Q: What surface of the target does the binder cover?

A: The target is a DUF2442 domain-containing protein from Bacteroidota, possibly just one domain of it. The binder, a nanobody, covers acidic strands and neighbouring helices and loops bearing aromatic and basic side chains. Every structure and binding outcome here is computed, not measured.

Q: The target sequence is: MSRLTASNVWFSENRIFMELSDGRIIGCPTQWFPRLDKAPIEQKNKWELIAGGTGVHWEDLDEDLSVEGMLTFRK

The starting nanobody is: QVQLVESGGGSVQAGGSLRLSCAASGNILLIARFGWFRQAPGKEREGVAALKTLSLRTYYADSVKGRFTVSLDNAKNTVYLQMNSLKPEDTALYYCAAKLYGYSSDYNPFEGYDYWGQGTQVTVSA

In silico complex, binder last:
């Protein structure tokens, strides 16, 4: 059984979205991630998959998001 | 739930080396960052070193840069603190801590930790 991974990431309407390997799309407010929230769109779009797709990394922002973490965030 | 168990503390003369270990168990995939902290008698607890689990980026307190190294063995779910060139002022109870993924309004690498170990004593004699 494979871990869930991200296949795509995008930003819309003050939200970050991830398309997952099981077909789900999840979205979270960008304000949960201040460095992303404050970054211009061109920096937001400079993401890369890490850890086999289980994480998303922004080198210029020093920001790491976990697919597993996005599914379990507390309100 | 995450459990953290430190080991490797002890007594050493100044200039010596020690390696601390912190074994993590439980919901370890939810750990975003490990941290090492220390508290000397009569002083506030302070951050020493931190490591982000996905990017493996590390952070150090100025007082330990160049002497301490934090690292992660993913196969063993164990984080290490290699302490070289130890000084008497490094004497303290050392704690391992873990921060889970979640909401964050500040990216200070030494804040927001959710789980803590019991601590392991390091004593450095002159």
């Amino acid at each position: 059984m494979s871990r869930l991974t991200a296949s795509n990431v995008w930003f819309s309407e003050n939200r970050i979205f991830m398309e997952l390997s099981d077909g789900r799309i999840i979205g979270c407010p960008t304000q949960w991630f201040p460095r992303l929230d404050k970054a211009p769109i061109e920096q937001k779009n400079k993401w890369e998959l890490i850890a086999g797709g289980t994480g998303v990394h922004w080198e210029d922002l020093d920001e790491d998001l976990s697919v597993e973490g996005m599914l379990t965030f507390r309100k | 739930q995450v459990q953290l168990v430190e080991s490797g503390g002890g007594s050493v003369q100044a200039g010596g080396s020690l390696r601390l270990s912190c074994a993590a168990s439980g919901n370890i995939l939810l750990i975003a960052r490990f941290g090492w902290f220390r508290q000397a008698p009569g002083k506030e607890r302070e951050g020493v070193a931190a490591l982000k689990t996905l990017s493996l980026r590390t952070y150090y307190a100025d007082s330990v840069k160049g002497r301490f190294t934090v690292s992660l063995d993913n196969a063993k779910n164990t984080v290490y603190l290699q302490m070289n060139s130890l000084k008497p002022e490094d004497t303290a109870l050392y704690y391992c801590a873990a921060k889970l993924y979640g909401y964050s309004s500040d990216y200070n690498p030494f804040e927001g930790y959710d789980y803590w170990g019991q601590g392991t004593q390091v004593t450095v004699s002159a």

How are residues numbered?

A: Sequentially along each chain, not by an antibody scheme. Replacements are always in the nanobody, and each variant is compared with the baseline, the best design up to that point.

Q: Gly102 in CDR3 only grazes the target's Phe73. Does the Gly102Ile variant still hold onto the target as well as before?

A: Yes, just about as well in the prediction, so the baseline stays. The isoleucine brushes target Phe73 and Arg74, while the nanobody's Tyr103 loses contact with target Trp32. The extra bulk seems to find little to grip.

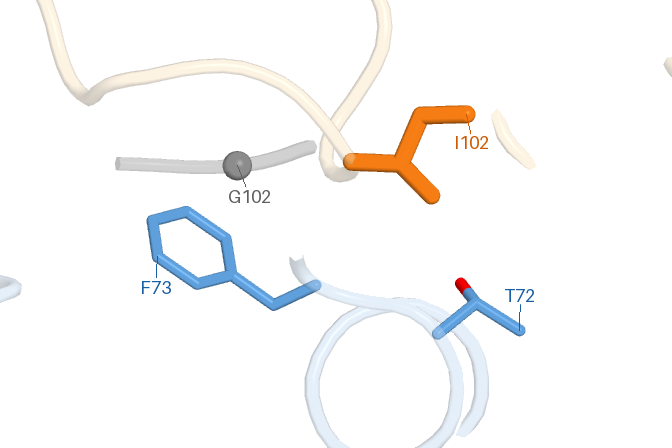
Gly102Ile beside target Thr72 and Phe73, with the old residue in gray, the new in orange and the target's residues in blue. Here and below, any dashes link polar atoms that lie close in one sampled model; a bond that most other predictions lack is treated as absent in the text.

Q: Arg57 in CDR2 forms salt bridges with target Glu59 and Asp62. Tyr107 in CDR3 rests against target Arg35 and hydrogen-bonds to it through its backbone. Is Arg57Tyr+Tyr107Gln a weaker or stronger partner?

A: Weaker, the prediction suggests, and no reliable binding position emerges. Losing a positive charge beside acidic residues could be responsible, as could losing the ring against Arg35.

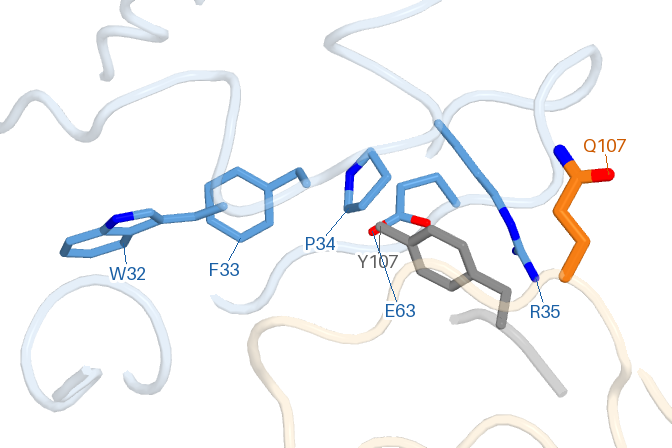
Tyr107Gln with target Trp32, Pro34, Arg35 and Glu63.

Q: Ser104 in CDR3 lightly touches target Trp32 and Pro34. What's the likely effect of Ser104Phe?

A: Likely a gain in predicted binding, and this becomes the baseline. Phe104 lies against Trp32 and their backbones share a hydrogen bond, while the nanobody's Tyr103 gains contact with target Arg74. The ring probably covers nonpolar surface that serine is too small to reach.

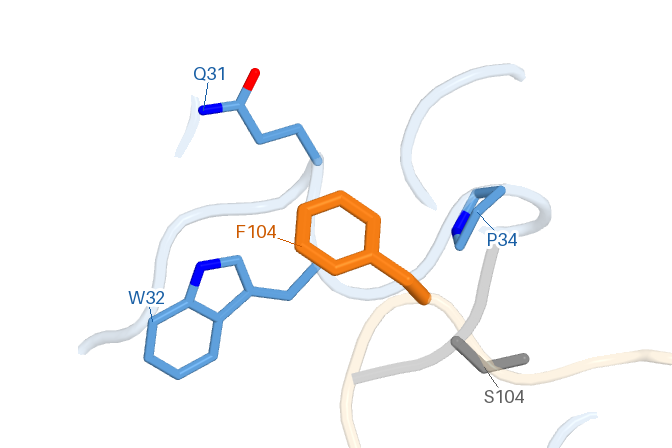
Ser104Phe with target Gln31, Trp32 and Pro34.

Q: Tyr59 in CDR2 hydrogen-bonds to target Asp62, and Tyr101 in CDR3 sits against target Ser66 and Phe73. True or false: Tyr59Trp+Tyr101Phe would outperform the baseline.

A: True, it is predicted to bind better, and both replacements carry forward. Phe101 keeps the same neighbours, Trp59 merely skims Asp62, and the nanobody's Arg57 loses its salt bridge to target Glu59. These contacts don't explain the gain, and neither replacement can claim it alone.

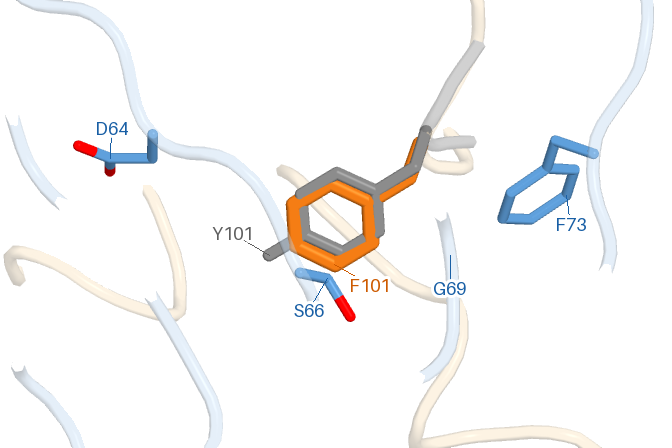
Tyr101Phe with target Asp64, Ser66, Gly69 and Phe73.

Q: Ser55 in CDR2 hydrogen-bonds to target Asp64 through both side chain and backbone. Tyr103 in CDR3 nestles among target Trp32, Phe73, Arg74 and Lys75. Would Ser55Gly+Tyr103Asp bind more weakly or more strongly?

A: Far more weakly, by the prediction, with no dependable pose. Glycine has no hydroxyl to offer Asp64, and aspartate puts a small charged group where a broad ring lay. Either loss could matter.

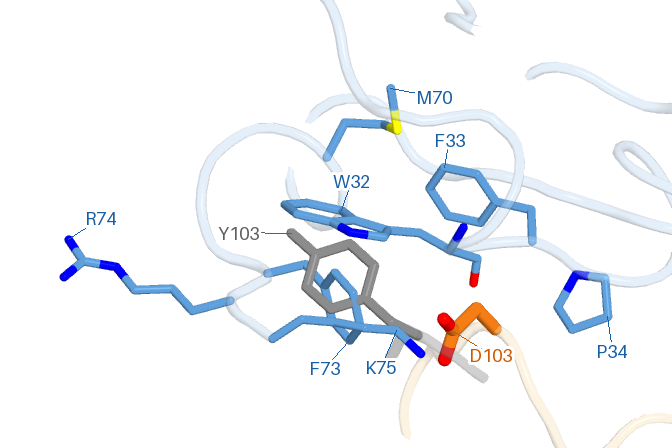
Tyr103Asp with target Trp32, Phe73, Arg74 and Lys75.

Q: Leu30 in CDR1 leans on target Glu68. Does the Leu30Tyr variant hold on as well as the baseline?

A: No, it is predicted to hold on less well. The tyrosine meets target Thr72 instead, the nanobody's Leu29 leaves target Arg3, and its Lys52 comes near the like-charged target Arg35. The larger ring may nudge the nanobody into a poorer fit.

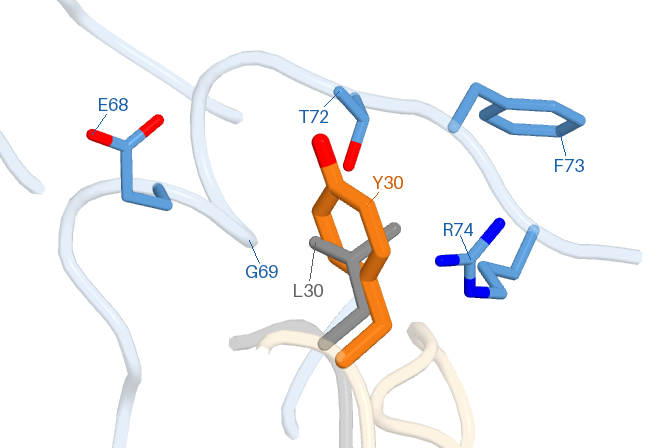
Leu30Tyr with target Glu68, Gly69 and Thr72.

Q: Lys52 in CDR2 forms salt bridges with target Asp62 and Asp64 and hydrogen-bonds to the Asp62 backbone. Phe104 contacts target Gln31 and Trp32. Is Lys52Pro+Phe104Asp a weaker or stronger partner?

A: Much weaker, it appears from the prediction, which cannot place it with confidence. Proline removes the charge and may distort CDR2, while aspartate is a poor match for a tryptophan ring. Their separate costs are unknown.

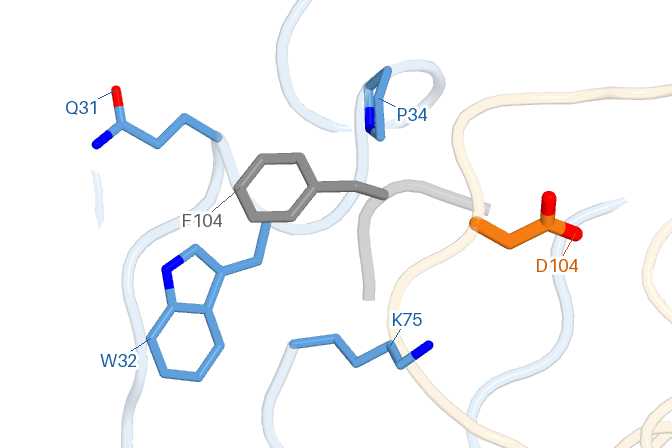
Phe104Asp, laid onto the baseline's pose, with target Gln31, Trp32 and Pro34.

Q: With Leu30 against target Glu68 and Gly102 just brushing target Phe33 and Phe73, what's the likely effect of Leu30Ile+Gly102Phe?

A: Likely a loss in predicted binding. Phe102 reaches target Phe33, Leu65, Gly69, Met70 and Phe73, but Ile30 only skims Gly69 and Thr72. The nanobody's Phe101 loses target Phe73, and its Tyr103 loses target Trp32. The new ring may win its contacts by displacing its neighbours, though Ile30 could also be responsible.

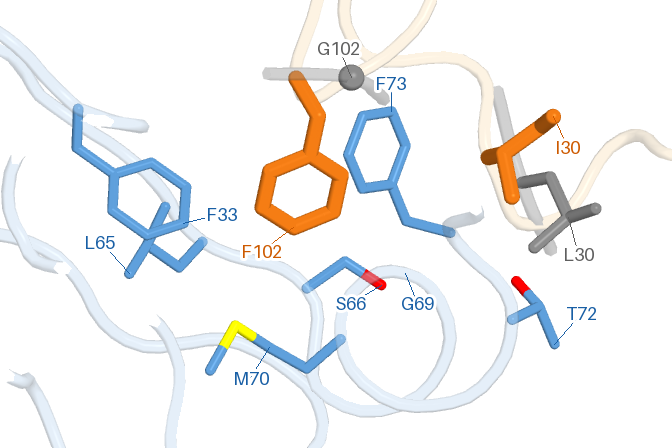
Leu30Ile+Gly102Phe with target Phe33, Leu65, Gly69, Met70, Thr72 and Phe73.

Q: Leu54 in CDR2 fits against target Ile50, Gly55, Asp64 and Ser66. True or false: Leu54Val would outperform the baseline.

A: False, it is expected to underperform badly, and no trustworthy pose is found. Valine is also nonpolar, but it is shorter and branches closer to the backbone, so it probably cannot fill this spot on the target's strands.

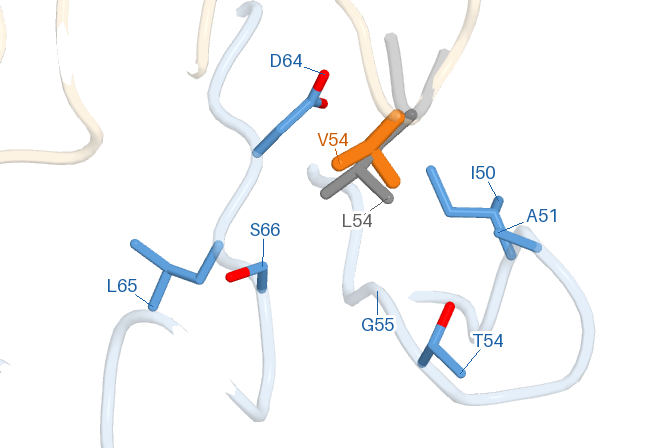
Leu54Val with target Ile50, Gly55, Asp64 and Ser66.

Q: Leu30 touches target Glu68, and Phe104 lies against target Gln31 and Trp32. Would Leu30Thr+Phe104Leu bind more weakly or more strongly?

A: Much more weakly, the prediction indicates. Thr30 only grazes target Thr72, and Leu104 has faint contact with Trp32, Pro34 and Glu63, without the backbone hydrogen bond. The nanobody's Phe101 and Tyr103 lose target Phe73 and Arg74, respectively. Leucine may be a poor substitute for a flat ring, although Thr30 could contribute too.

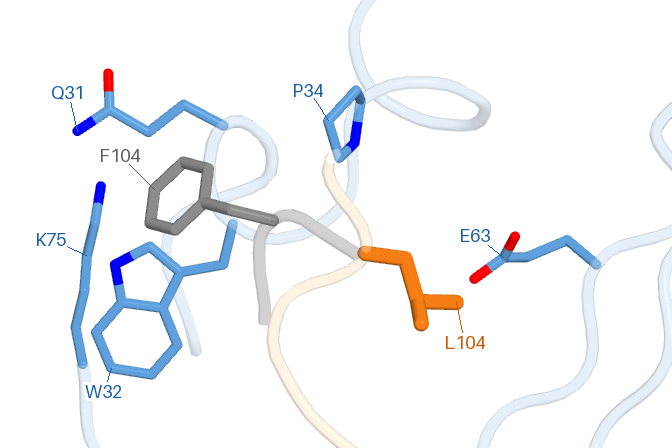
Phe104Leu with target Gln31, Trp32, Pro34 and Glu63.

Q: Phe101 rests on target Ser66 and Phe73, and Leu30 on target Glu68. Does Leu30Met+Phe101Tyr hold on as well as the baseline?

A: No, its predicted hold is far poorer. Met30 meets target Gly69, and Tyr101 keeps Ser66 but loses Phe73. The nanobody's Lys52 sits less snugly against target Asp64, and its Phe104 leaves target Gln31. The restored hydroxyl may be unwelcome, but an earlier baseline reaches Phe73 with Tyr101, so the methionine may matter as well.

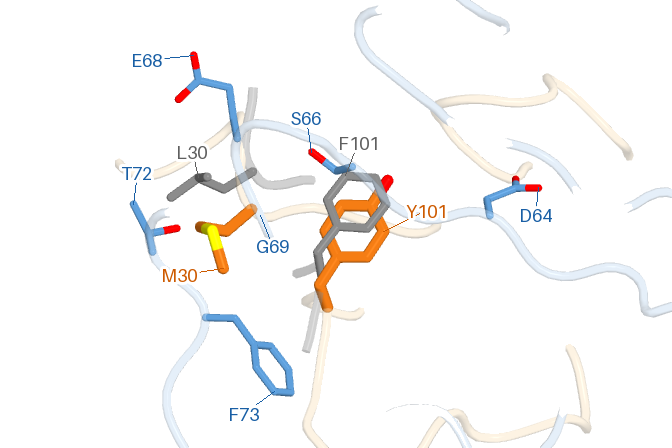
Leu30Met+Phe101Tyr with target Ser66, Glu68, Gly69 and Phe73.

Q: Trp59 skims target Asp62, while Phe104 covers target Gln31 and Trp32. Is Trp59Tyr+Phe104Ser, which restores both starting residues, a weaker or stronger partner?

A: Weaker, as modelled. Tyr59 regains its hydrogen bond to Asp62, and Ser104 hydrogen-bonds to target Glu63 while keeping the backbone bond to Trp32. However, the ring contact is gone, and the nanobody's Phe101 and Tyr103 again lose target Phe73 and Arg74. Together with Ser104Phe, this suggests that the ring is worth more than the added hydrogen bonds.

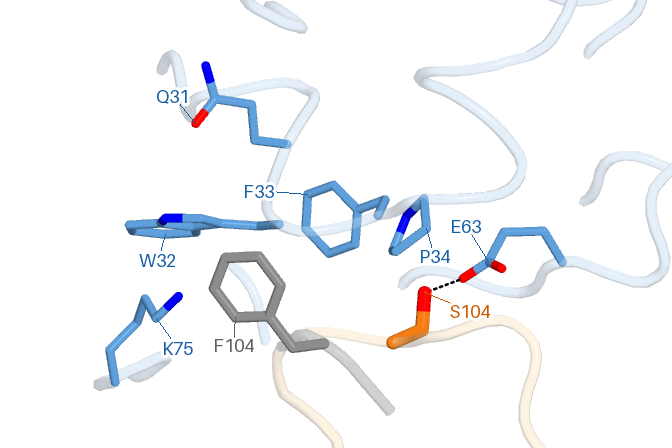
Phe104Ser with target Gln31, Trp32, Pro34 and Glu63.

Q: Glu111 in CDR3 has no lasting contact with the target. What's the likely effect of Glu111Asp?

A: Likely no real change in predicted binding, and the baseline stays. Aspartate keeps the charge and makes no consistent contact either, which presumably explains the tie.

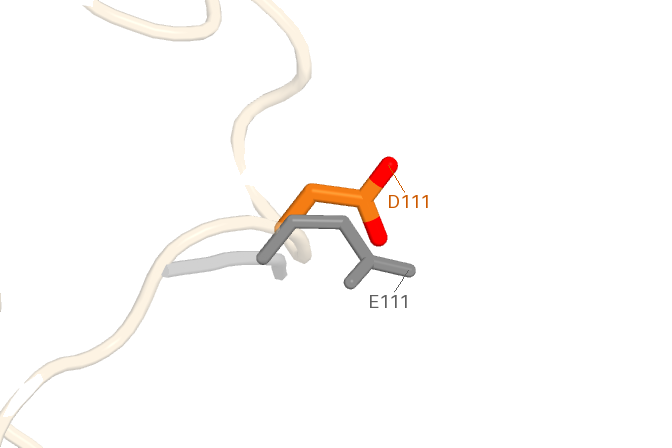
Glu111Asp, with no target residue close enough to be drawn.

Q: Leu29 in CDR1 lies against target Arg3. True or false: Leu29Arg would outperform the baseline.

A: True, it is predicted to bind better, and it becomes the baseline. Arg29 stays against Arg3 and reaches target Glu68 to form a salt bridge. That attraction seems to outweigh having two positive charges close together.

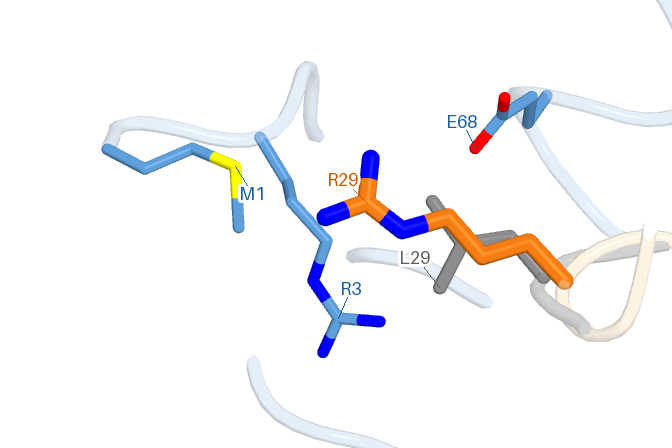
Leu29Arg with target Met1, Arg3 and Glu68.

Q: Phe101 contacts target Ser66 and Phe73. Tyr107 lies against target Arg35 and Glu63, hydrogen-bonding to the latter. Would Phe101Ser+Tyr107Lys bind more weakly or more strongly?

A: Far more weakly, by the prediction, with no convincing placement. Serine is probably too small to reach Phe73, and lysine would bring a positive charge near Arg35. With both rings gone, the cause cannot be narrowed to one.

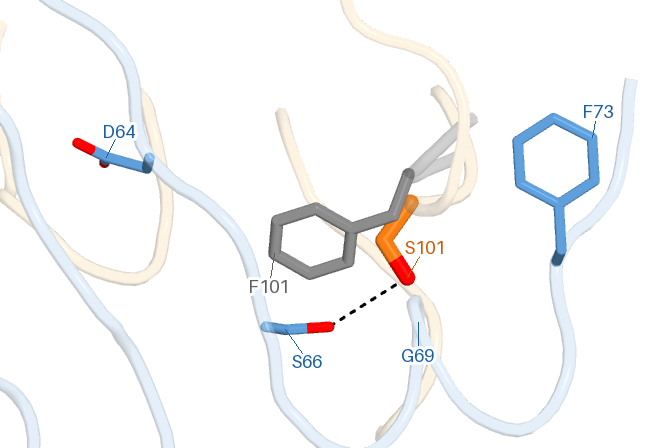
Phe101Ser with target Asp64, Ser66, Gly69 and Phe73.

Q: Gly102 sits at the edge of target Phe33 and Phe73. Does Gly102Leu hold on as well as the baseline?

A: No, it is expected to hold on less well. The leucine only brushes Phe73, and the contacts don't account for the drop. Since isoleucine ties on the starting design, bulk here seems unrewarding but not always harmful.

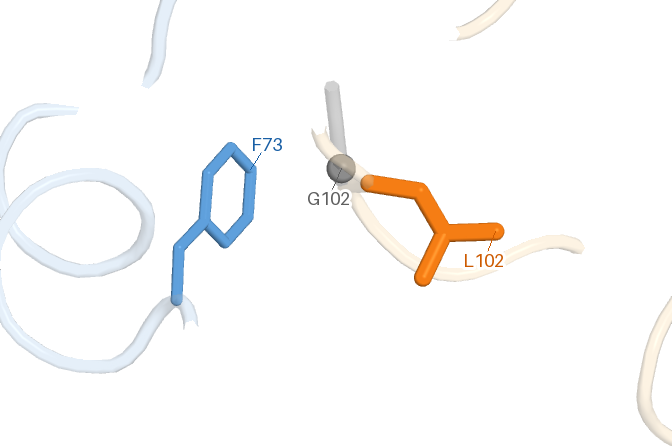
Gly102Leu with target Phe73.

Q: Leu54 is tucked against target Ile50, Gly55, Asp64 and Ser66. Is Leu54Arg a weaker or stronger partner?

A: Much weaker, it appears, and the predicted complex has no reliable arrangement. Despite the nearby Asp64, a long charged side chain seems ill-suited here. Taken with valine, this suggests that the site needs both nonpolar character and a shape like leucine's.

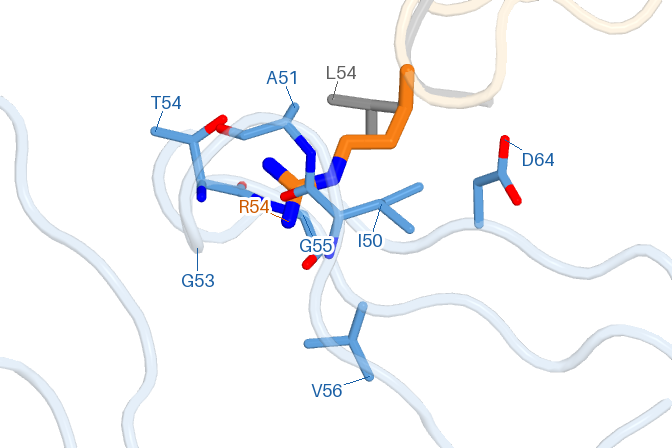
Leu54Arg, laid onto the baseline's pose, with target Ile50, Gly55 and Asp64.

Q: Which design is best overall?

A: The one carrying Leu29Arg+Tyr59Trp+Tyr101Phe+Ser104Phe. It is predicted to bind far better than the start, with moderate confidence in the modelled interface.

Its sequence is: QVQLVESGGGSVQAGGSLRLSCAASGNIRLIARFGWFRQAPGKEREGVAALKTLSLRTWYADSVKGRFTVSLDNAKNTVYLQMNSLKPEDTALYYCAAKLFGYFSDYNPFEGYDYWGQGTQVTVSA

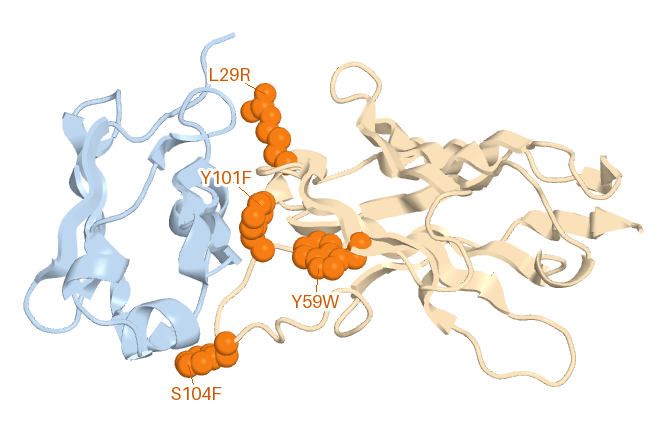
The final complex, with the target in pale blue, the nanobody in pale orange and the side chains that differ from the start as orange spheres.

Q: What does this target want from a binder?

A: The predictions favor a close nonpolar fit supported by well-placed charges. The clearest evidence comes from single replacements: leucine at nanobody position 54 against target Ile50 and Gly55, phenylalanine at 104 against target Trp32, and arginine at 29 reaching target Glu68. Leucine also does better than tyrosine at 30.

The favored design meets target Asp62 and Asp64 with Lys52, Ser55 and Arg57. Its CDR3 sets Phe101 against target Ser66 and Phe73, Tyr103 among target Trp32 and Phe73 to Lys75, and Tyr107 against target Arg35 and Glu63. These positions, like Trp59, change only in pairs, so their individual worth is less certain.

The predictions discourage valine or arginine at 54, and combinations that trade the CDR3 rings for small or charged side chains. Extra bulk at 102 brings no predicted gain, even in the variant where it touches more of the target.